# Shaping a minibinder against a heavy-metal-associated domain

The starting design is a helical minibinder of 79 residues, and it has no reliably predicted way of sitting on its target, a heavy-metal-associated domain-containing protein from Aureivirga. Every structure and binding outcome here comes from computation, and none has been measured.

Target sequence: MKIQYFFILIFASLFFSCQSKETKPKETIKTEKQQTGIVQKTYKLDQFKQSCCIKIVDYSLKKIDGLEKIEADVKNQTLSVWYDSSKCDEAKIQEAINKTPYKIVK

Starting design: SSSDEVDADKVLDLLKANPKELLKYIEENGIVEEVAKVLTPEDLIELKERVNKYRDEIPEEDLEVVDELIDKVFDKEED

The two are predicted to dock like this:
């Protein structure tokens, strides 16, 4: 008699565990907001195919407040940027890139 | 010292007025290193921007001067 009720109680606990759901509260995990609003964008740049091109882009972009990091890939003619969206926006990043000889290609 | 320098005023004037003639001047005189000493990264960004507009009108050997200038100017920046 008691053993059968004991199994029922255990199953009820499992149902409560299922109720806890893997859908964690969205506001609990600050790590999903990553590093305080750092945004990553990748651009394809025209004529951006030599290592010297990286120096120009790096020089132009390092002036931007809120720019955290860039990564260039001249073999694919791409530039990835990481920036703090609270300090600058994508329009500022794009403007700085387009002031270089290596214009963003759509 | 000052008597033997590259004509920096001419270089900067040509950069602003006629970059095509600047590249020709540099290539014909073989003075890429000397010109690189008087140019800034901002000057090279402007030069490359203007050169890109007229890319089809500039001989490839003159376009290579631009790439060499970039390397030498930014190389001194890294030092």
């Amino acid at each position: 008699m008691k053993i059968q009720y004991f199994f029922i109680l255990i199953f009820a606990s499992l149902f409560f565990s299922c109720q806890s759901k893997e859908t964690k509260p969205k506001e609990t995990i600050k790590t999903e907001k990553q590093q305080t609003g750092i945004v990553q964008k990748t651009y394809k740049l025209d004529q951006f195919k030599q290592s010297c091109c990286i120096k120009i882009v790096d020089y132009s972009l390092k002036k931007i407040d809120g720019l955290e990091k860039i990564e260039a890939d001249v073999k694919n003619q791409t530039l990835s940027v990481w920036y703090d969206s609270s300090k600058c926006d994508e329009a500022k990043i794009q403007e700085a890139i387009n002031k270089t000889p290596y214009k963003i290609v759509k | 010292s000052s008597s033997d320098e590259v004509d920096a005023d001419k270089v900067l004037d040509l950069l602003k007025a006629n970059p095509k003639e600047l590249l020709k001047y540099i290539e014909e005189n073989g003075i890429v290193e000397e010109v690189a000493k008087v140019l800034t990264p901002e000057d090279l960004i402007e030069l490359k921007e203007r050169v890109n507009k007229y890319r089809d009108e500039i001989p490839e050997e003159d376009l290579e001067v631009v790439d060499e200038l970039i390397d030498k100017v930014f190389d001194k920046e890294e030092d």

Each round makes substitutions in the parent, the best binder so far, and is judged against it.

## Round 1

Is there any binding benefit from E to V at position 49, D to E at 67 and F to Y at 74, across the binder's helices 4 and 5?

Prediction: None. The set is a liability, and without a dependable pose, contacts cannot say why.

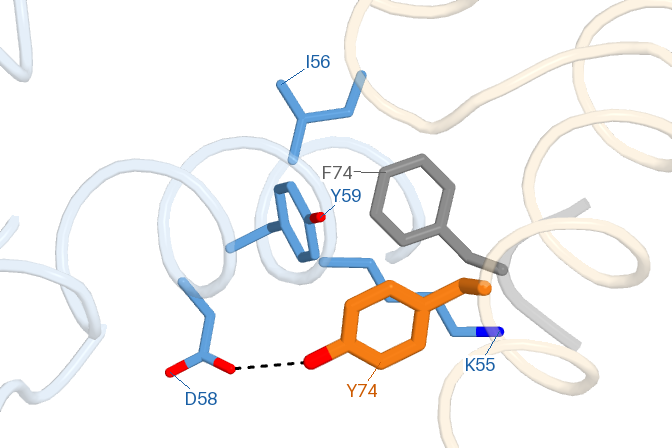
F to Y at position 74, with the old side chain gray, the new one orange, and target K55, I56, D58 and Y59 blue. These views use one predicted model apiece and draw its polar contacts as dashes; the text counts only contacts that most of the models share.

## Round 2

Does binding survive E to D at position 78, which shortens an acid in helix 5?

Prediction: Yes, about unchanged. The pose remains uncertain, and the parent stays.

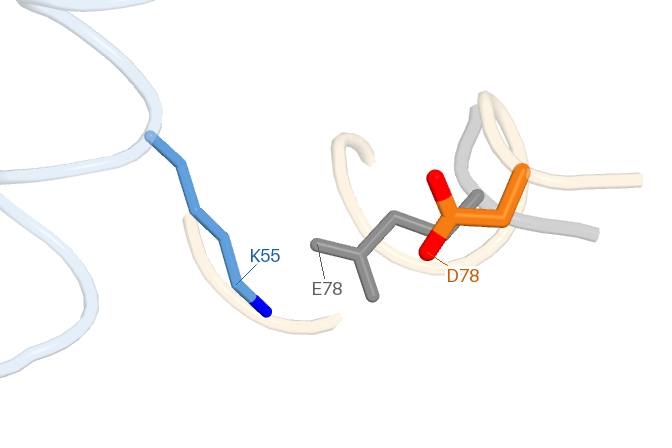
E to D at position 78, with target K55.

## Round 3

Would E to M at position 42, N to M at 52 and D to V at 67, making helices 4 and 5 greasier, tighten or loosen the grip?

Prediction: Loosen it. No clear placement emerges, and no substitution can be singled out.

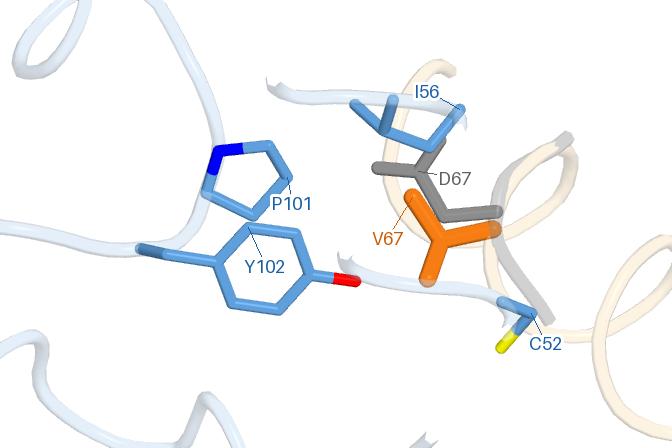
D to V at position 67, with target C52, I56, P101 and Y102.

## Round 4

Could I to Y at position 70, putting an aromatic ring on helix 5, give a tighter hold?

Prediction: No, a looser hold. Tyrosine may be too bulky, though there is no trustworthy pose to check.

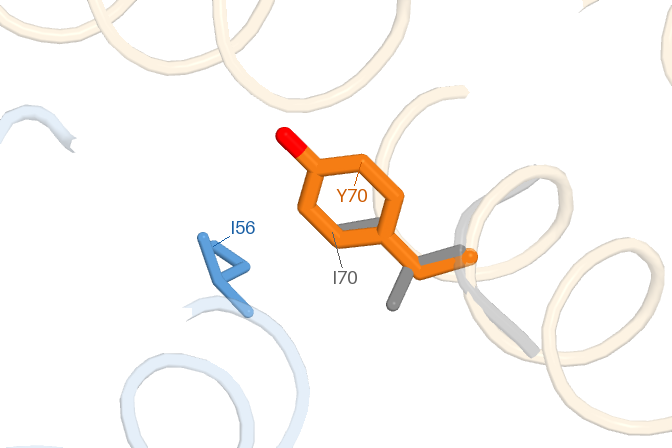
I to Y at position 70, with target I56.

## Round 5

Is a variant with R to K at position 55 in helix 4 and F to P at 74 in helix 5 worth pursuing?

Prediction: No, it binds worse. Its placement is unresolved, but proline may disrupt the helix.

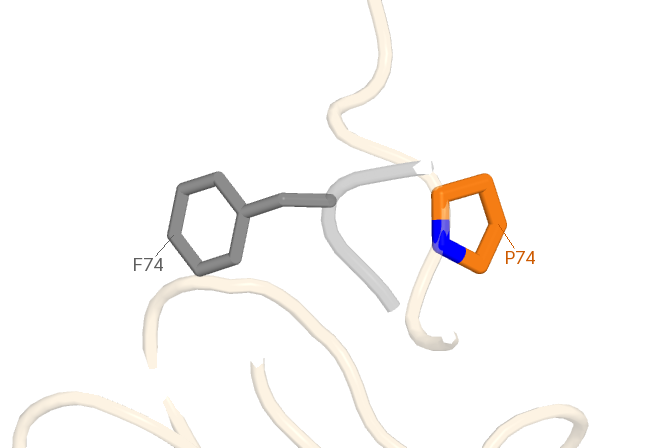
F to P at position 74, with no target residue nearby.

## Round 6

Does any benefit come from F to R at position 74, trading a ring for a positive charge?

Prediction: None, it hurts binding. The pose is still too uncertain to supply a reason.

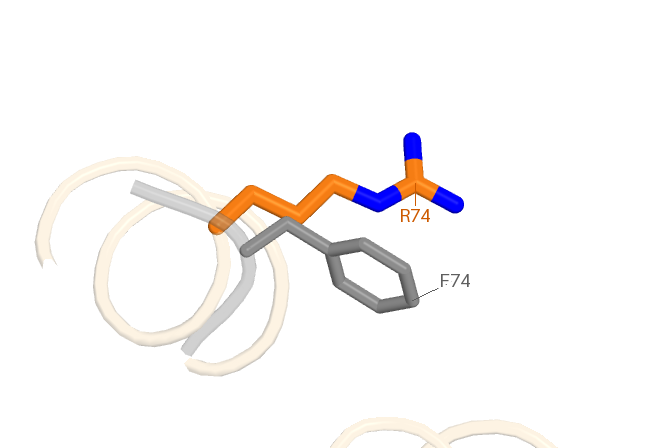
F to R at position 74, with no target residue in range.

## Round 7

Does binding survive E to V at position 42, which removes a charge from helix 4?

Prediction: Yes, much as before. The binder still has no definite seat, and valine is not kept.

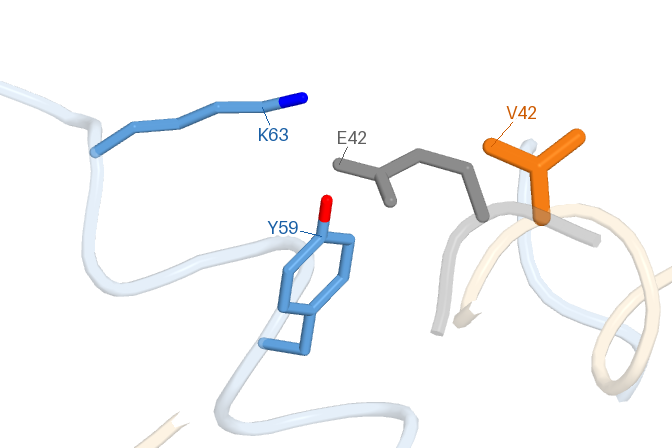
E to V at position 42, with target Y59 and K63.

## Round 8

Would R to I at position 55, replacing a charge with a branched hydrocarbon, tighten or loosen the grip?

Prediction: Tighten it. A credible pose appears, with binder I55 grazing target Q47. So faint a contact hardly explains the gain, though shedding a positive charge may help against this lysine-rich target. This variant becomes the parent.

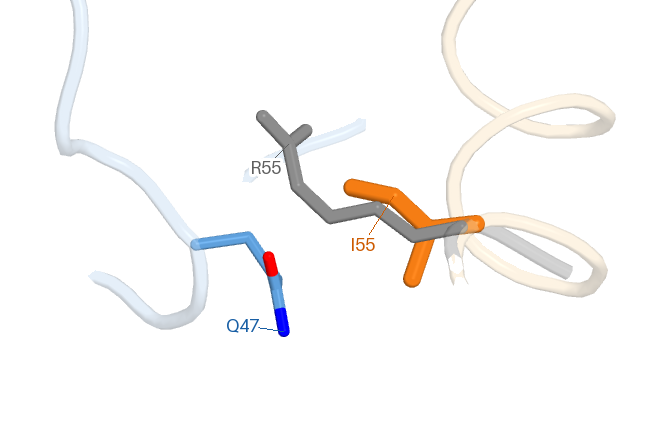
R to I at position 55, with the old binder overlaid on the new pose beside target Q47.

## Round 9

Binder D56, in helix 4, makes no lasting target contact. Could D to K at position 56 give a tighter hold?

Prediction: No, a looser one. The pose becomes uncertain again, perhaps because positive charge returns to this end of the helix.

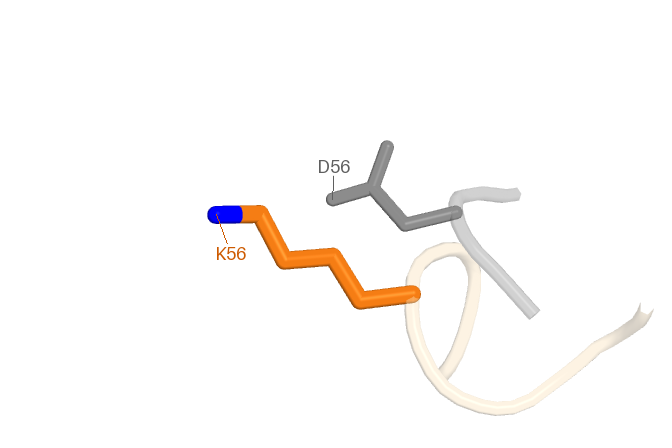
D to K at position 56, with no target residue nearby.

## Round 10

Binder E42 rests against target Y59, hydrogen-bonds to it and forms a salt bridge with target K63. Is E to L at position 42 worth pursuing?

Prediction: No, it binds worse. The defined pose is lost, probably because leucine cannot make those polar contacts. Valine's earlier harmlessness may reflect a parent with no settled interface to lose.

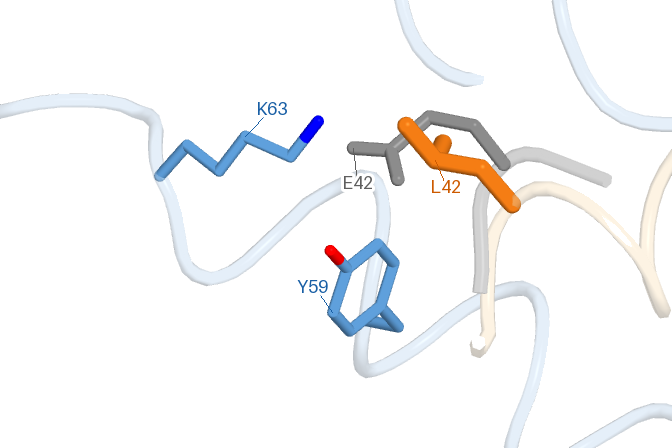
E to L at position 42, with target Y59 and K63.

## Round 11

Binder E49 lies against target P101 and pairs with target K103, while binder L44 in helix 4 and P59 in a loop make no persistent contact. Is there any benefit from L to A at position 44, E to S at 49 and P to S at 59?

Prediction: Yes, a benefit, and all three carry forward. Binder S49 still meets target P101, without the salt bridge. Binder K48 now touches target C52, while binder D67 and the backbone of binder L63 engage target Q50. The helices may have settled more snugly, but the credit cannot be divided.

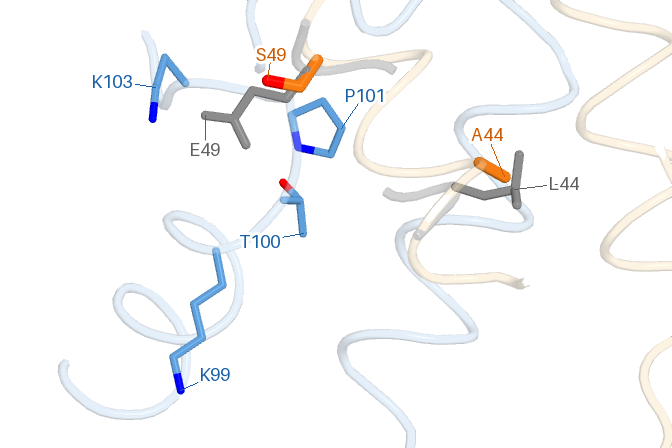
E to S at position 49 and L to A at 44, with target K99, T100, P101 and K103.

## Round 12

Binder K16, in helix 1, has no regular partner on the target. Does binding survive K to R at position 16 intact?

Prediction: Yes, intact. Arginine finds no partner either, and binder K48 slips off target C52 at no evident cost. The parent stays.

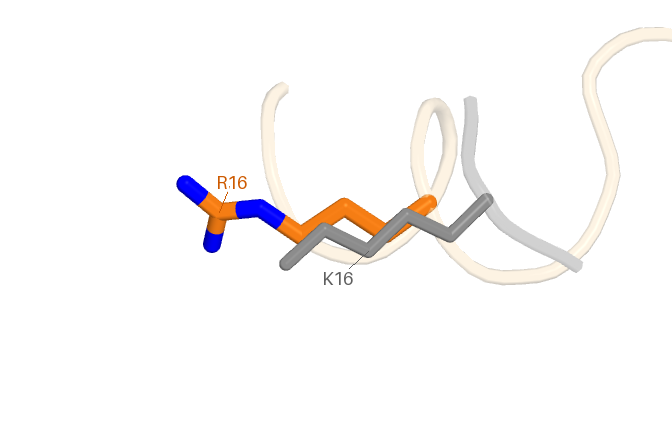
K to R at position 16, with no target residue in range.

## Round 13

Binder D71, in helix 5, hydrogen-bonds to target S51 and lies against target K55 in a salt bridge. Would D to L at position 71 tighten or loosen the grip?

Prediction: Tighten it. Leucine nestles against target S51, C52 and K55. Covering the cysteine and the lysine's hydrocarbon stem apparently outweighs the lost polar bonds, which also include those from binder D67 to target S51 and binder D75 to target K55. L71 joins the parent.

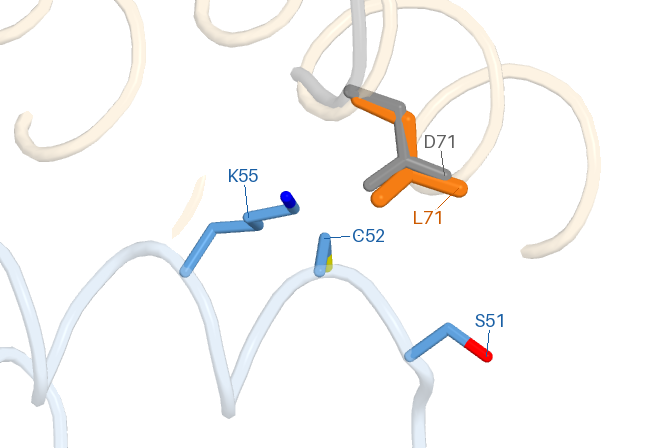
D to L at position 71, with target S51, C52 and K55.

## Round 14

Binder E42 still leans on target Y59 and hydrogen-bonds to it. Could E to D at position 42 give a tighter hold?

Prediction: No, the hold stays similar. The shorter acid only brushes the tyrosine, suggesting that charge may matter more here than the hydrogen bond. The parent keeps E42.

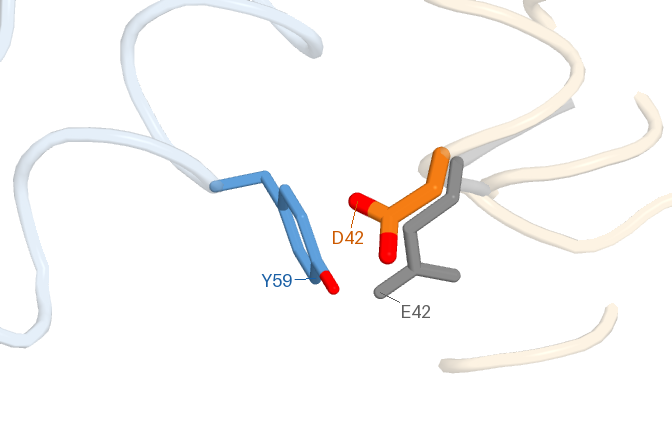
E to D at position 42, with target Y59.

## Round 15

Binder K48, in helix 4, hydrogen-bonds to target Q50 and lies across target C52, I56, P101 and Y102. In helix 5, binder D67 touches target Q50 and C52 and bonds to the backbone of target S51 and C52, while binder I70 covers target C52 and I56. Is a variant with K to D at position 48, D to A at 67 and I to L at 70 worth pursuing?

Prediction: No, it binds far worse. No reliable pose remains. Reversing a charge, removing hydrogen bonds and reshaping a hydrophobic contact probably dismantle the heart of the interface, though their separate costs are unknown.

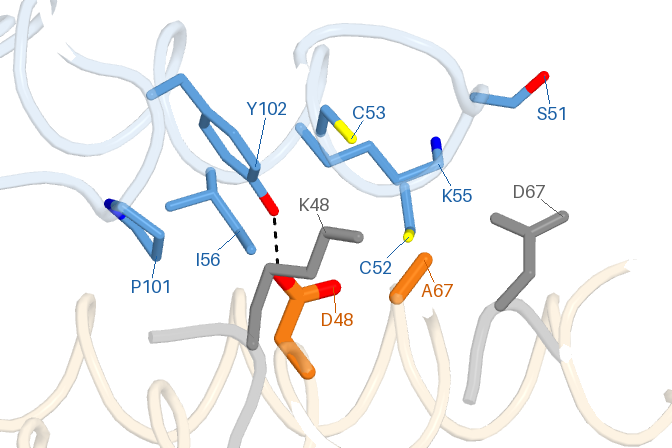
K to D at position 48 and D to A at 67, with target S51, C52, C53, K55, I56, P101 and Y102.

## Round 16

Binder K48 and the backbone of binder L63, in helix 5, both hydrogen-bond to target Q50. Is there any benefit from K to M at position 48 and L to M at 63?

Prediction: None. The pair is a liability. Binder M48 still contacts target I56, P101 and Y102, but not C52. Binder M63 rests on target Q50, which loses both hydrogen bonds and its contact with binder D67. Packing alone seems a poor replacement for those bonds.

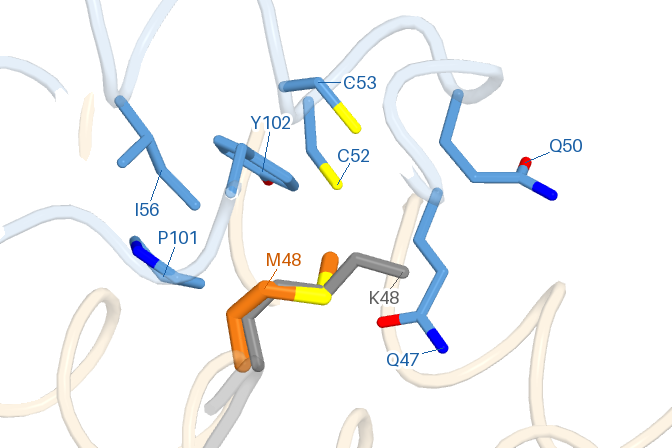
K to M at position 48, with target Q47, Q50, C52, C53, I56, P101 and Y102.

## Round 17

Neither binder S2, in the opening loop, nor binder E27, in helix 2, consistently touches the target. Does binding survive S to P at position 2 and E to R at 27?

Prediction: Yes, and it improves. The new residues also stay off the target, so contacts do not explain the gain. Both enter the parent.

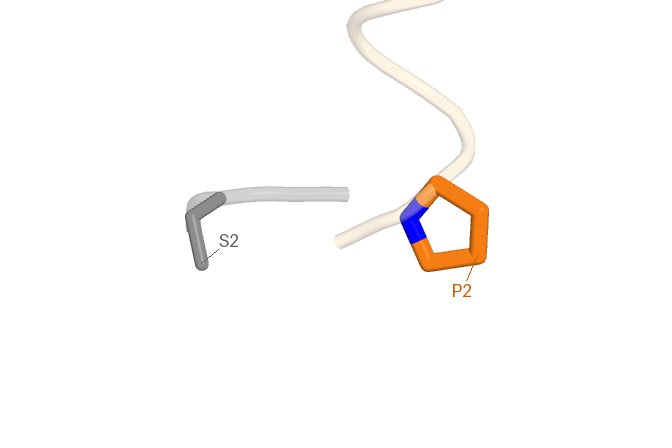
S to P at position 2, with the old binder overlaid on the new pose and no target residue nearby.

## Round 18

Binder D43 and K72, in helices 4 and 5, lack stable target contacts. Would D to H at position 43 and K to R at 72 tighten or loosen the grip?

Prediction: Neither, likely. The replacements do not engage the target, and the parent stands.

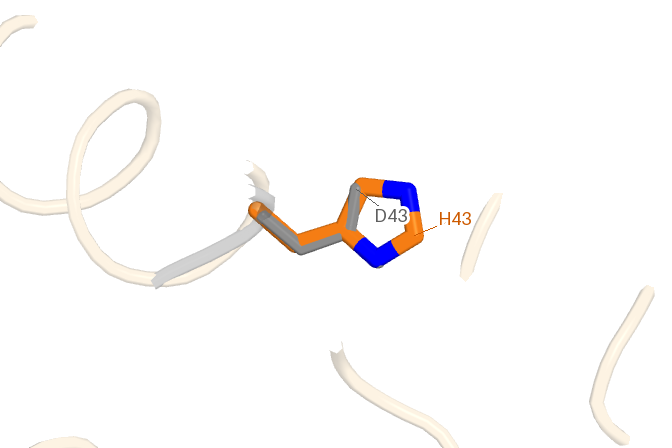
D to H at position 43, with no target residue in range.

## Round 19

Binder K37, in helix 3, has no sustained contact with the target. Could K to E at position 37 give a tighter hold?

Prediction: No, a similar hold. Glutamate also sits outside the interface, which probably makes the reversal harmless. It is not kept.

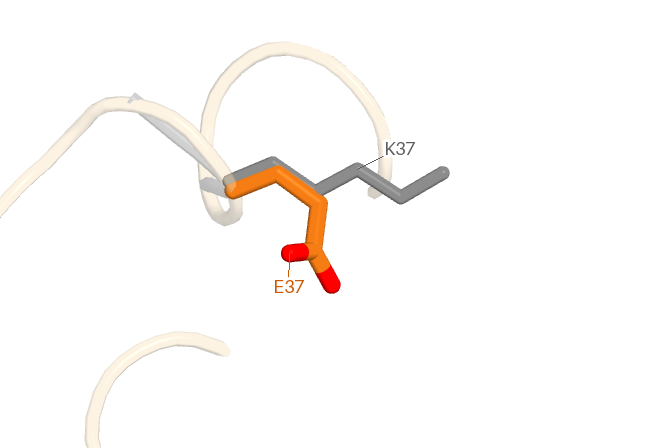
K to E at position 37, with no target residue nearby.

## What this target wants

The best design comes from round 17 and also carries the substitutions of rounds 8, 11 and 13. It is predicted to bind far better than the start, through a confidently modelled interface.

Final design: SPSDEVDADKVLDLLKANPKELLKYIRENGIVEEVAKVLTPEDAIELKSRVNKYIDEISEEDLEVVDELILKVFDKEED

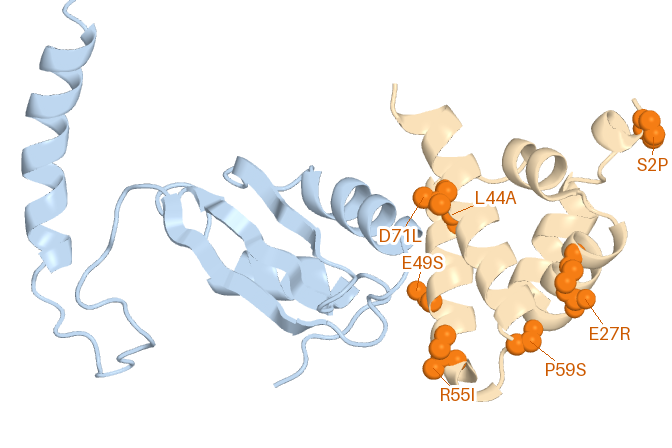
The final complex, with the target pale blue, the binder pale orange and side chains that differ from the start as orange spheres.

The predictions favor a hydrophobic face on binder helices 4 and 5. Binder P41, I45, I70, L71 and F74 together cover target C52, K55, I56, Y59 and P101. At position 71, leucine is preferred even to a salt-bridging acid, and at 55, beside target Q47, isoleucine is preferred to arginine.

They also favor polar anchors around that face: a long lysine at binder position 48 reaching target Q50, aspartate at 67 bonding to the backbone of target S51 and C52, and an acid of either length at 42 beside target Y59. Binder S49 and N52 meet target P101, the backbone of binder L63 holds target Q50, and binder E78 pairs with target K55.

The predictions disfavor leucine at binder position 42 and lysine at 56, as well as tyrosine at 70 and arginine at 74, though those two are tested only before a pose emerges. Above all, they warn against disturbing binder K48, D67 and I70 together.